# Nanobody substitutions against a putative Parachlamydiaceae antidote protein

The target was a putative addiction module antidote protein from Parachlamydiaceae, possibly a single domain of the full protein. The binding site was almost entirely helical and combined aromatic, aliphatic and charged side chains. The binder was a nanobody (VHH) of 116 residues.

Target sequence: MRKLQSYKEQLVERLKDSEYASAYLKACLDESFETNDIGVFQLAIRNVVEAHGGMTEISSKIDVNRESFYKSLSEKGNAKFFTLANAIKACGLEMDFHPIGV

Starting nanobody: QVQLQESGGGLVQPGGSLRLSCAASGDVSSIIIMGWYRQSPGKQRELVATITSRGGTYHVYSVKGRFTISRENAKNAWYLQMNSLKPEDTGVYYCHALFRDQSSSWGQGTQVTVSS

A model of the two together, with the target as the first chain:
């Protein structure tokens, strides 16, 4: 009998693939820019954190309070840039910049 | 709620082509990523390609150069053009939408069979 997974569990399982996680984060960041709503990107990072060790492990790696970290990565959170960047790095990803092409 | 319906699957010989279509109905304004996934017998559903609301595309390595995801906003539709098909591409192909709130919708699936 097939196990029924929630959509959240399916997404988190897929995000364990680092290539997909990278593409997912870029898409969500692009959406945040388009809508002027950082919450999309913050929630996306929270999902990637869940896929790459979980909130407790990642908050410990970057030396931040777990509860504050969780709240800052919500749709209505206001995470500092270094918090976002450190979380991404702790998940085995890095940010990179490319010139806008013409 | 958004409902997704795939079409265009079928039986094709190796080297052949198929074009899958996904039609979305309902409130599509919060869709941020459209994906195509596939599931071979005995395997888990795996990503094939994505396209974002801004038109950015991503294709997994095994299909890059052979498959092309595209979209037609006027019809609330997304497509997967599959060329140079191989037996290992056989499976059920699912349309997928990811929403701004990180929830998802899935289509019912369409069978693609690549066999001589």
């Amino acid at each position: 009998m097939r196990k029924l997974q929630s959509y959240k569990e399916q997404l988190v399982e897929r995000l364990k693939d680092s290539e997909y996680a990278s593409a997912y984060l870029k898409a969500c960041l692009d959406e945040s820019f388009e809508t002027n709503d950082i919450g999309v990107f913050q929630l996306a990072i929270r999902n990637v954190v869940e896929a790459h060790g979980g909130m407790t492990e990642i908050s410990s790696k970057i030396d931040v309070n777990r509860e504050s970290f969780y709240k800052s990565l919500s749709e209505k959170g206001n995470a500092k840039f270094f918090t976002l960047a450190n979380a991404i790095k702790a998940c085995g990803l890095e940010m990179d910049f490319h010139p806008i092409g013409v | 709620q958004v409902q997704l319906q795939e079409s265009g699957g079928g039986l094709v010989q190796p080297g052949g082509s198929l074009r899958l279509s996904c039609a979305a109905s309902g409130d599509v304004s919060s869709i941020i990523i459209m994906g195509w996934y596939r599931q071979s017998p005995g395997k888990q559903r795996e990503l094939v390609a994505t396209i974002t609301s801004r038109g950015g595309t991503y294709h997994v390595y095994s299909v890059k150069g052979r498959f092309t995801i595209s979209r037609e906003n006027a019809k609330n539709a997304w497509y997967l053009q599959m060329n140079s098909l191989k037996p290992e591409d056989t499976g059920v192909y699912y349309c997928h939408a990811l929403f701004r709130d990180q929830s998802s919708s899935w289509g019912q699936g369409t069978q693609v069979t690549v066999s001589s």

All structures and effects on binding were computed, and none was tested experimentally. Residues were numbered sequentially along each chain rather than by an antibody scheme. Every substitution was in the nanobody, and each mutant was built on and compared with the current lead, initially the starting design.

## G56S

G56, in CDR2, had no consistent contact with the target. Predicted binding was essentially unchanged with serine, and the substitution was not retained. S56 only grazed target K26, probably too lightly to matter.

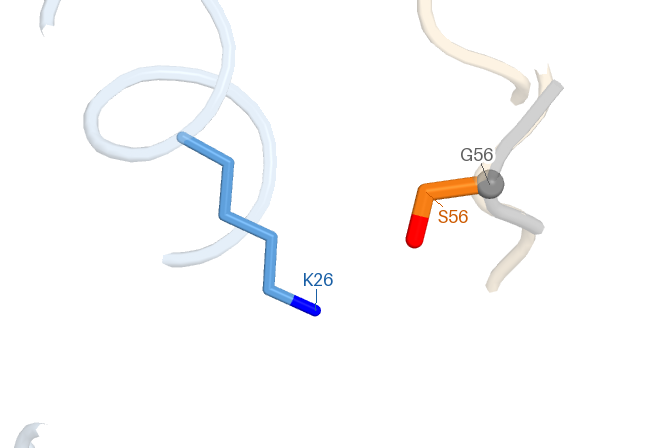
G56S near target K26, with the earlier binder superposed on the new pose; in the close-ups, the old side chain is gray, the new one orange and target residues blue. The close-ups each come from a single predicted structure, whose polar contacts are dashed; the discussion ignores those that don't recur across predictions.

## R100Y

R100, in CDR3, formed a salt bridge with target E31 and lay against target V40. Tyrosine was predicted to diminish binding, and the starting design remained the current lead. The mutant could not be placed reliably on the target. Loss of the positive charge opposite E31 was a plausible cause.

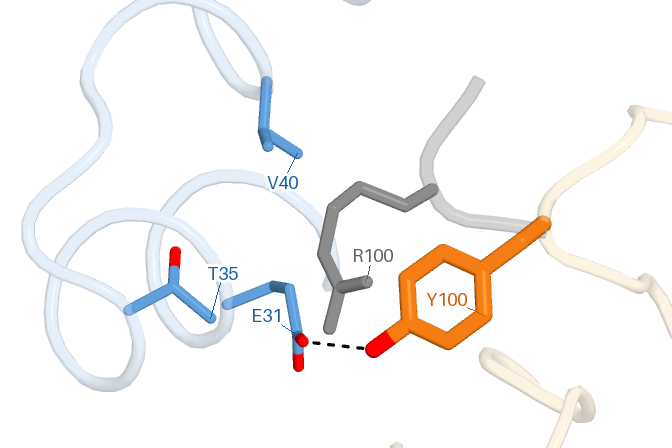
R100Y with target E31, T35 and V40.

## I32V+L98I+R100M

I32 in CDR1 touched target E31, L98 in CDR3 rested against target Y24, and R100 supplied the salt bridge to E31. Predicted affinity decreased sharply, and the set was discarded. No dependable binding geometry emerged. The mutant lost a charge and reshaped two hydrophobic side chains at once, so no single substitution could be blamed.

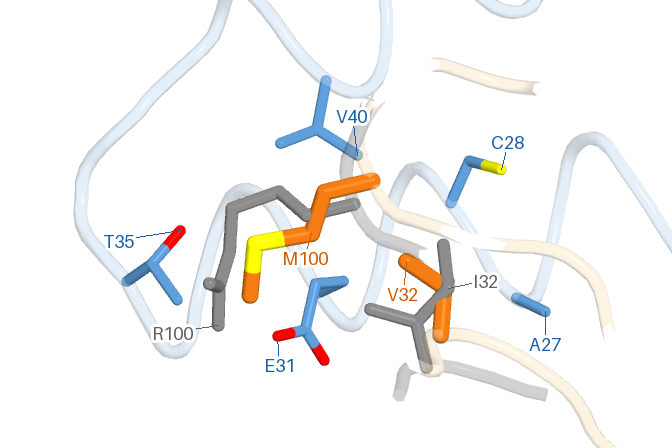
R100M and I32V with target A27, C28, E31, T35 and V40.

## Q102Y

Q102, in CDR3, hydrogen-bonded to target Y24 and lay against both Y24 and target L43. Predicted binding was stronger with tyrosine, and this mutant became the current lead.

Y102 settled against target Y7, K8 and L11 and formed a hydrogen bond with target N47. Its ring probably suited the nonpolar parts of these helical side chains while its hydroxyl reached a polar partner. The wider interface also shifted: nanobody H96 met target R14 and L98 met target Y20, whereas I32 left target E31 and Y58 left target A23.

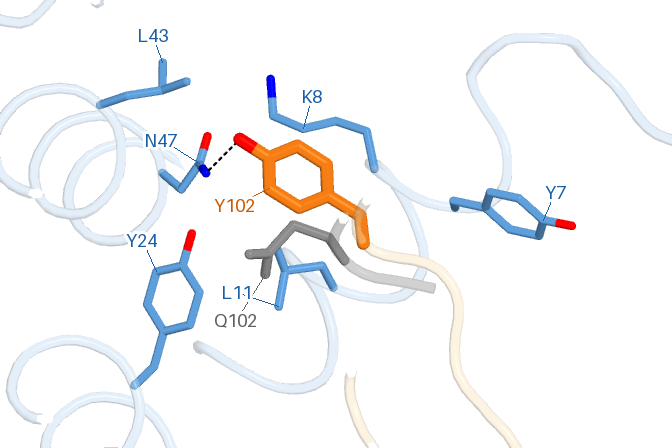
Q102Y with target Y7, K8, L11, Y24, L43 and N47, with the earlier binder superposed on the new pose.

## S103D

S103, the next residue in CDR3, sat against target Y7. The predicted effect of aspartate was negative, so serine was kept. D103 preserved the contact and added a hydrogen bond to Y7, so the contacts alone did not explain the result. Removing water from around a carboxylate may have cost more than the bond returned.

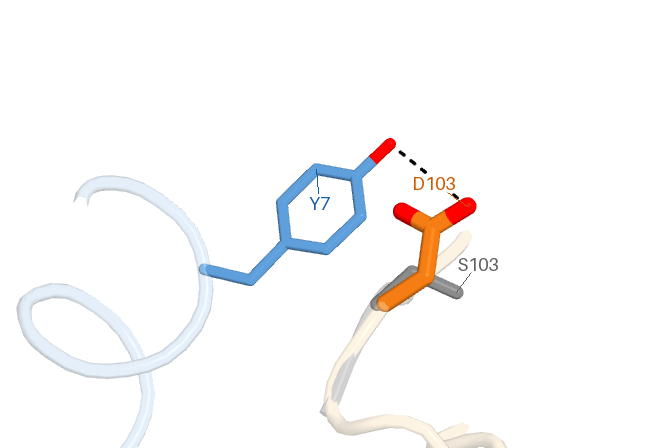
S103D with target Y7.

## S53D+R54D+Y58N

These substitutions all lay in CDR2. S53 had no regular partner, R54 touched target D30 and formed a salt bridge with target E34, and Y58 now contacted and hydrogen-bonded to target E19. Together they were predicted to diminish binding greatly and were not adopted. The mutant's position on the target was uncertain. Placing aspartates near the acidic D30 and E34 could have caused repulsion, although the individual effects were not separated.

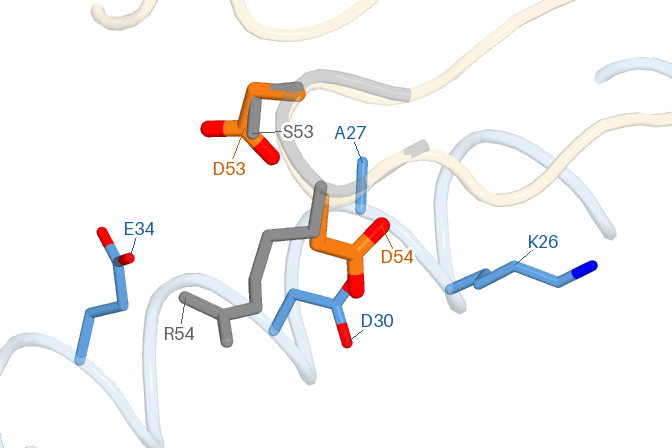
R54D and S53D with target K26, A27, D30 and E34, with the mutant superposed on the earlier design's pose.

## R54Y

This mutant changed only R54, the CDR2 partner of target D30 and E34. Predicted affinity increased, and Y54 was carried forward. The tyrosine lay across target D30, E31 and E34 and hydrogen-bonded to E31, while nanobody R100 lost some close contact with E31 but kept its salt bridge. A broad, neutral ring with a hydroxyl apparently served this acidic patch better than the original ion pair did.

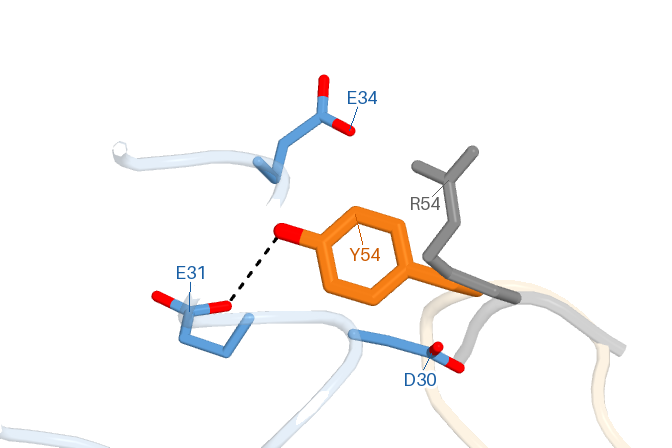
R54Y with target D30, E31 and E34.

## Y58N

Y58 in CDR2 leaned on target E19 and hydrogen-bonded to it. On its own, asparagine was predicted to boost binding, and it joined the current lead. N58 kept the hydrogen bond without the ring's additional contact, suggesting that a compact polar group was sufficient here, though the contacts did not account for the gain. This result also made Y58N an unlikely cause of the loss in the CDR2 triple mutant.

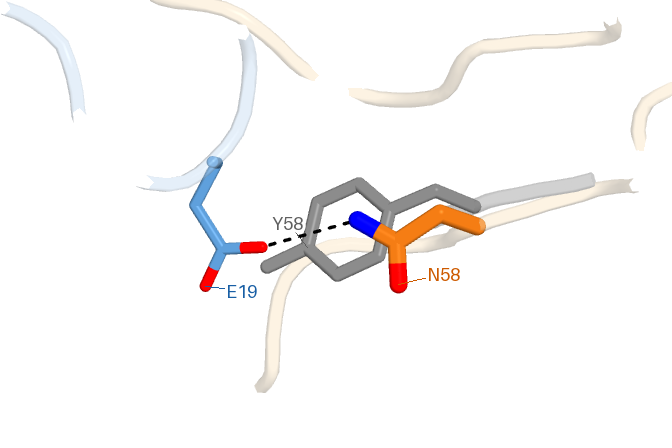
Y58N with target E19.

## L98Y

L98 in CDR3 nestled among target L11, Y20 and Y24. With tyrosine, predicted binding was much weaker, and leucine stayed. The modeled complex was too uncertain to assign new contacts. A larger, rigid side chain with a polar tip may not have fitted the hydrophobic space that leucine occupied.

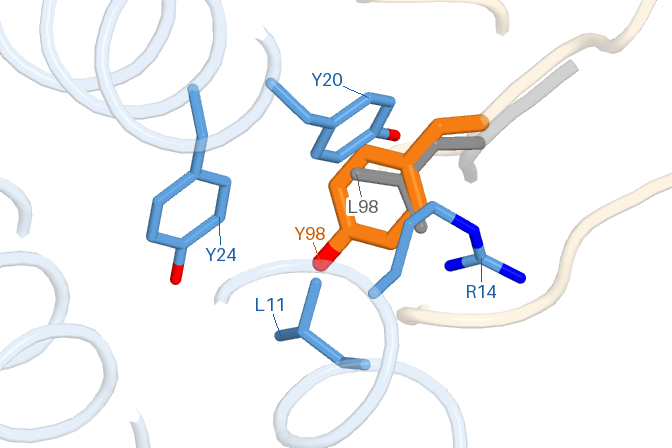
L98Y with target L11, R14, Y20 and Y24.

## S104L

S104 in CDR3 formed a hydrogen bond with target R14. Leucine had a strongly negative predicted effect and was rejected. L104 rested against R14 but offered no side-chain hydrogen bond. Nanobody Y37 and H96 gained contact with target Y20, while H96 lost R14 and N58 lost its bond to target E19. Replacing a polar partner of the arginine with a hydrophobic one seemed to unsettle the wider interface.

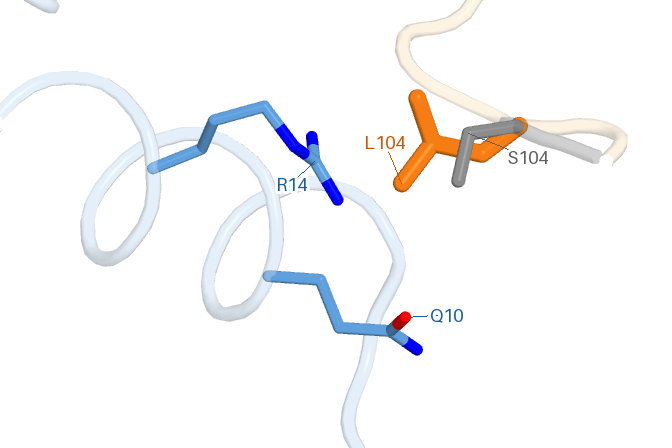
S104L with target Q10 and R14.

## Y102Q

This substitution restored the original glutamine in place of Y102, which contacted target Y7, K8 and L11 and hydrogen-bonded to target N47. Predicted affinity decreased substantially, leaving the current lead unchanged. Q102 still reached L11 and bonded to N47, but it lost Y7 and K8, and nanobody V60 lost target E19. The hydrogen bond thus appeared insufficient without the surface of the ring.

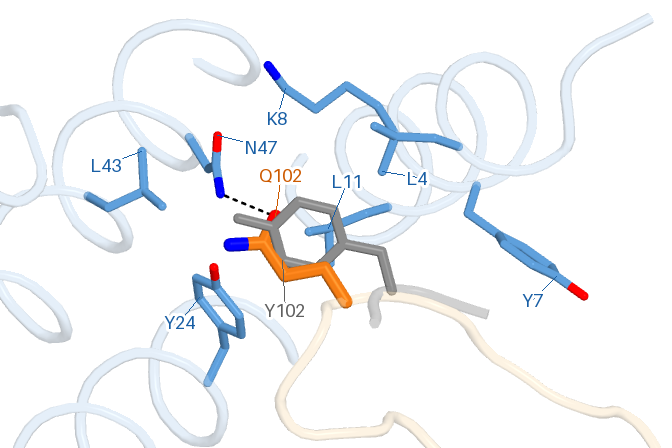
Y102Q with target L4, Y7, K8, L11, Y24, L43 and N47.

## R100Y

Tyrosine was introduced at position 100 of the current lead, where arginine formed a salt bridge with target E31. Predicted binding was weaker, as it had been in the starting background, and R100 was retained. This time Y100 could be seen touching and hydrogen-bonding to E31, while nanobody I33 lost target A27. A neutral hydrogen bond was probably a poor replacement for the charge pair, in contrast to position 54.

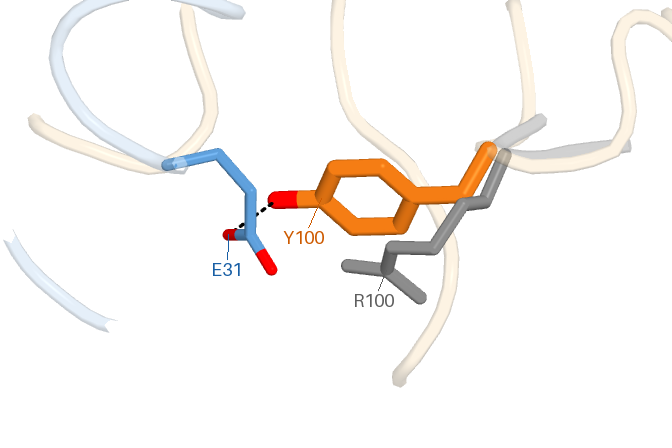
R100Y with target E31.

## Y102F

Phenylalanine removed only the hydroxyl from Y102, the residue that lay against target Y7, K8 and L11 and bonded to target N47. The change was predicted to diminish binding markedly and was not kept. F102 contacted target K8, L11 and L43 but lost Y7 and the bond to N47. Taken with the glutamine mutant, this suggested that the position needed both the ring and its polar tip.

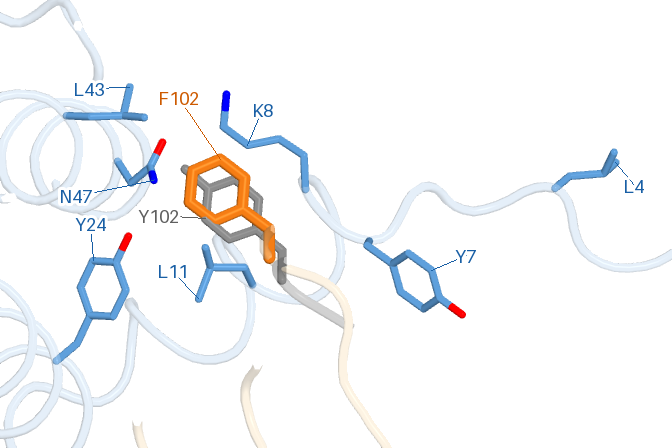
Y102F with target L4, Y7, K8, L11, Y24, L43 and N47.

## I33L

I33 in CDR1 covered target Y20, A23, Y24 and A27. The predicted effect of leucine was positive, making this mutant the current lead. L33 kept Y20, A23 and A27 but no longer reached Y24, and nanobody Y54 lost some contact with target E31. These changes did not explain the gain. Leucine, which branches farther from the backbone, may simply have fitted the helix face with less strain.

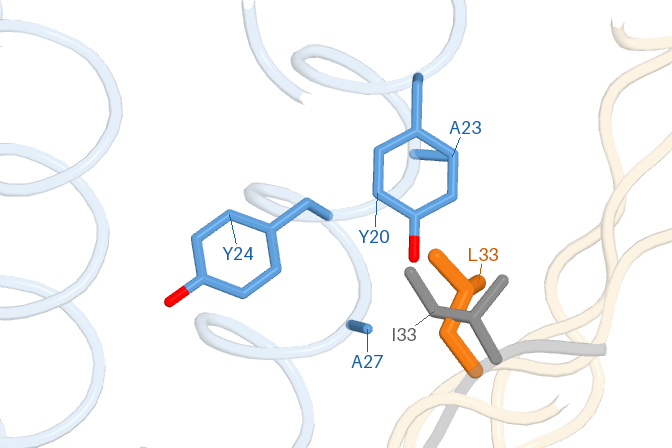
I33L with target Y20, A23, Y24 and A27.

## I32L+G56S+S104Q

All three original residues were marginal contacts in the current lead: I32 skimmed target A27 and C28, G56 brushed target K26, and S104 now only grazed target R14. Predicted affinity increased, and all three substitutions were carried forward.

L32 lay against target Y24 and A27, S56 contacted K26 and hydrogen-bonded to target D30, and Q104 ran alongside R14 and hydrogen-bonded to it. In addition, nanobody L33 regained Y24, Y37 bonded to R14, and Y54 regained close contact with target E31. Tighter contact across all three loops probably helped, but this mutant could not apportion the credit.

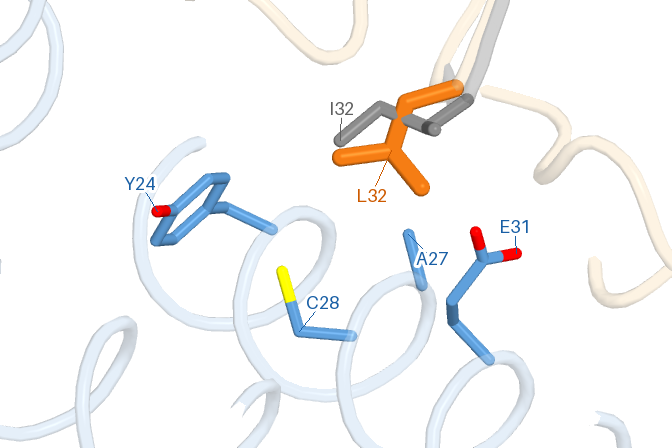
I32L with target Y24, A27, C28 and E31.

## L32I

This reversion replaced L32, which contacted target Y24 and A27, while leaving S56 and Q104 in place. Predicted binding was weaker, so leucine remained. I32 made only glancing contact with target A27 and C28. Nanobody L33 also lost Y24, H96 lost target R14, and R100 sat less closely against target E31. The comparison isolated a contribution from L32, whose shape probably let it reach Y24.

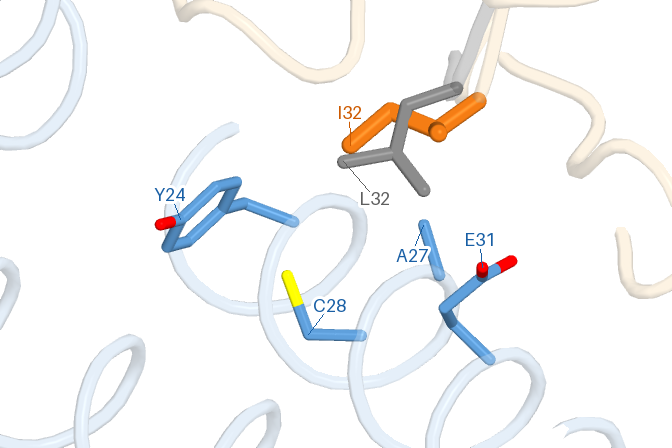
L32I with target Y24, A27, C28 and E31.

## L32V

Valine placed a shorter side chain where L32 met target Y24 and A27. It was predicted to diminish binding and was set aside. V32 scarcely reached A27, while nanobody L33 lost Y24, Y54 lost its hydrogen bond to target E31, and H96 lost target R14. Valine and isoleucine both branch next to the backbone, and both appeared to fill this space less well than leucine.

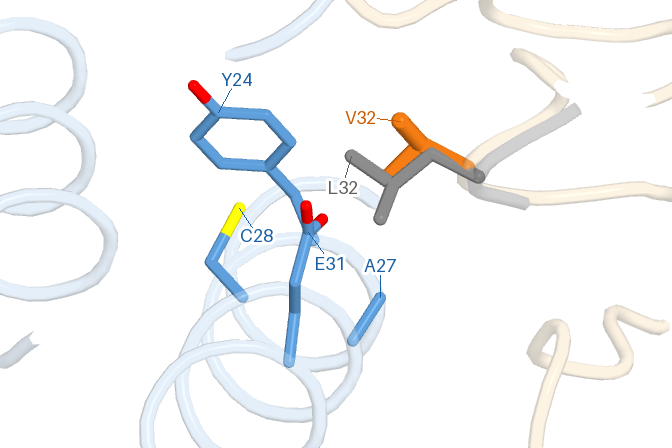
L32V with target Y24, A27, C28 and E31.

## S56I+R100G+Y102G

S56 touched target K26 and bonded to target D30, R100 paired with target E31, and Y102 engaged target Y7, K8, L11 and N47. The combined predicted effect was strongly negative, and the current lead stood. I56 only brushed K26 and D30, G100 had no persistent partner, and G102 skimmed Y7 and L11. Nanobody L32 and L33 lost target Y24, and Y54 loosened from E31. The loss was consistent with earlier results at positions 100 and 102 but could not be divided among the substitutions.

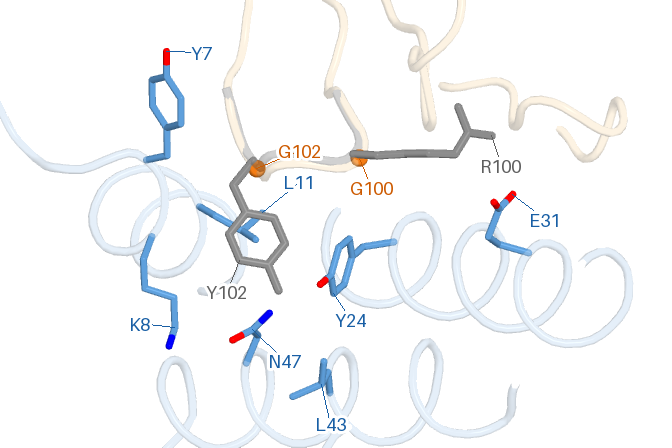
Y102G and R100G with target Y7, K8, L11, Y24, E31, L43 and N47.

## The resulting design

The best design carried I32L+I33L+R54Y+G56S+Y58N+Q102Y+S104Q. Its predicted binding was much stronger than that of the starting nanobody, and its interface was modeled with confidence.

Final nanobody: QVQLQESGGGLVQPGGSLRLSCAASGDVSSILLMGWYRQSPGKQRELVATITSYGSTNHVYSVKGRFTISRENAKNAWYLQMNSLKPEDTGVYYCHALFRDYSQSWGQGTQVTVSS

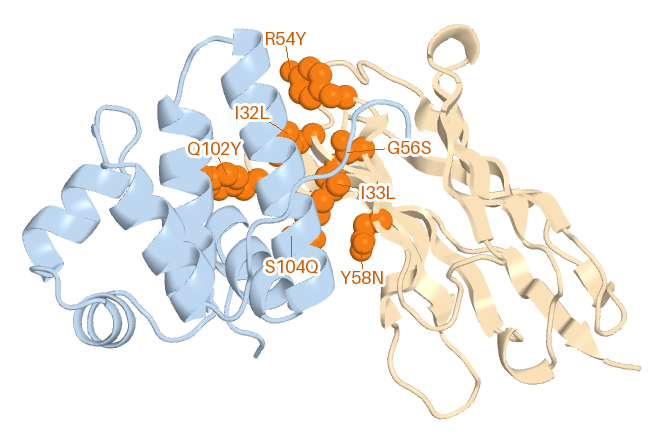
The whole final complex, with the target in pale blue, the nanobody in pale orange and side chains that differ from the start as orange spheres.

## What the predictions favored for this target

The predictions favored a hydrophobic center built from nanobody leucines 32, 33 and 98, which together covered target L11, Y20, A23, Y24 and A27. Shape mattered: leucine was preferred to isoleucine at 32 and 33, to valine at 32, and to tyrosine at 98.

Around this center, they favored side chains with polar ends. Nanobody position 102 called for tyrosine, combining a ring against target Y7, K8 and L11 with a hydroxyl for target N47. The acidic patch of target D30, E31 and E34 was best served by tyrosine at 54 and a positively charged arginine at 100, and target E19 by a compact asparagine at 58. Nanobody S56 and Q104 supplied hydrogen bonds to target D30 and R14, respectively, although neither was shown to improve predicted binding alone.

The changes to avoid were removing the charge at nanobody position 100, removing either the ring or the hydroxyl at 102, and placing aspartate at 103 or leucine at 104. Aspartates at 53 and 54, facing the acidic patch, also appeared unfavorable, though they were examined only in combination.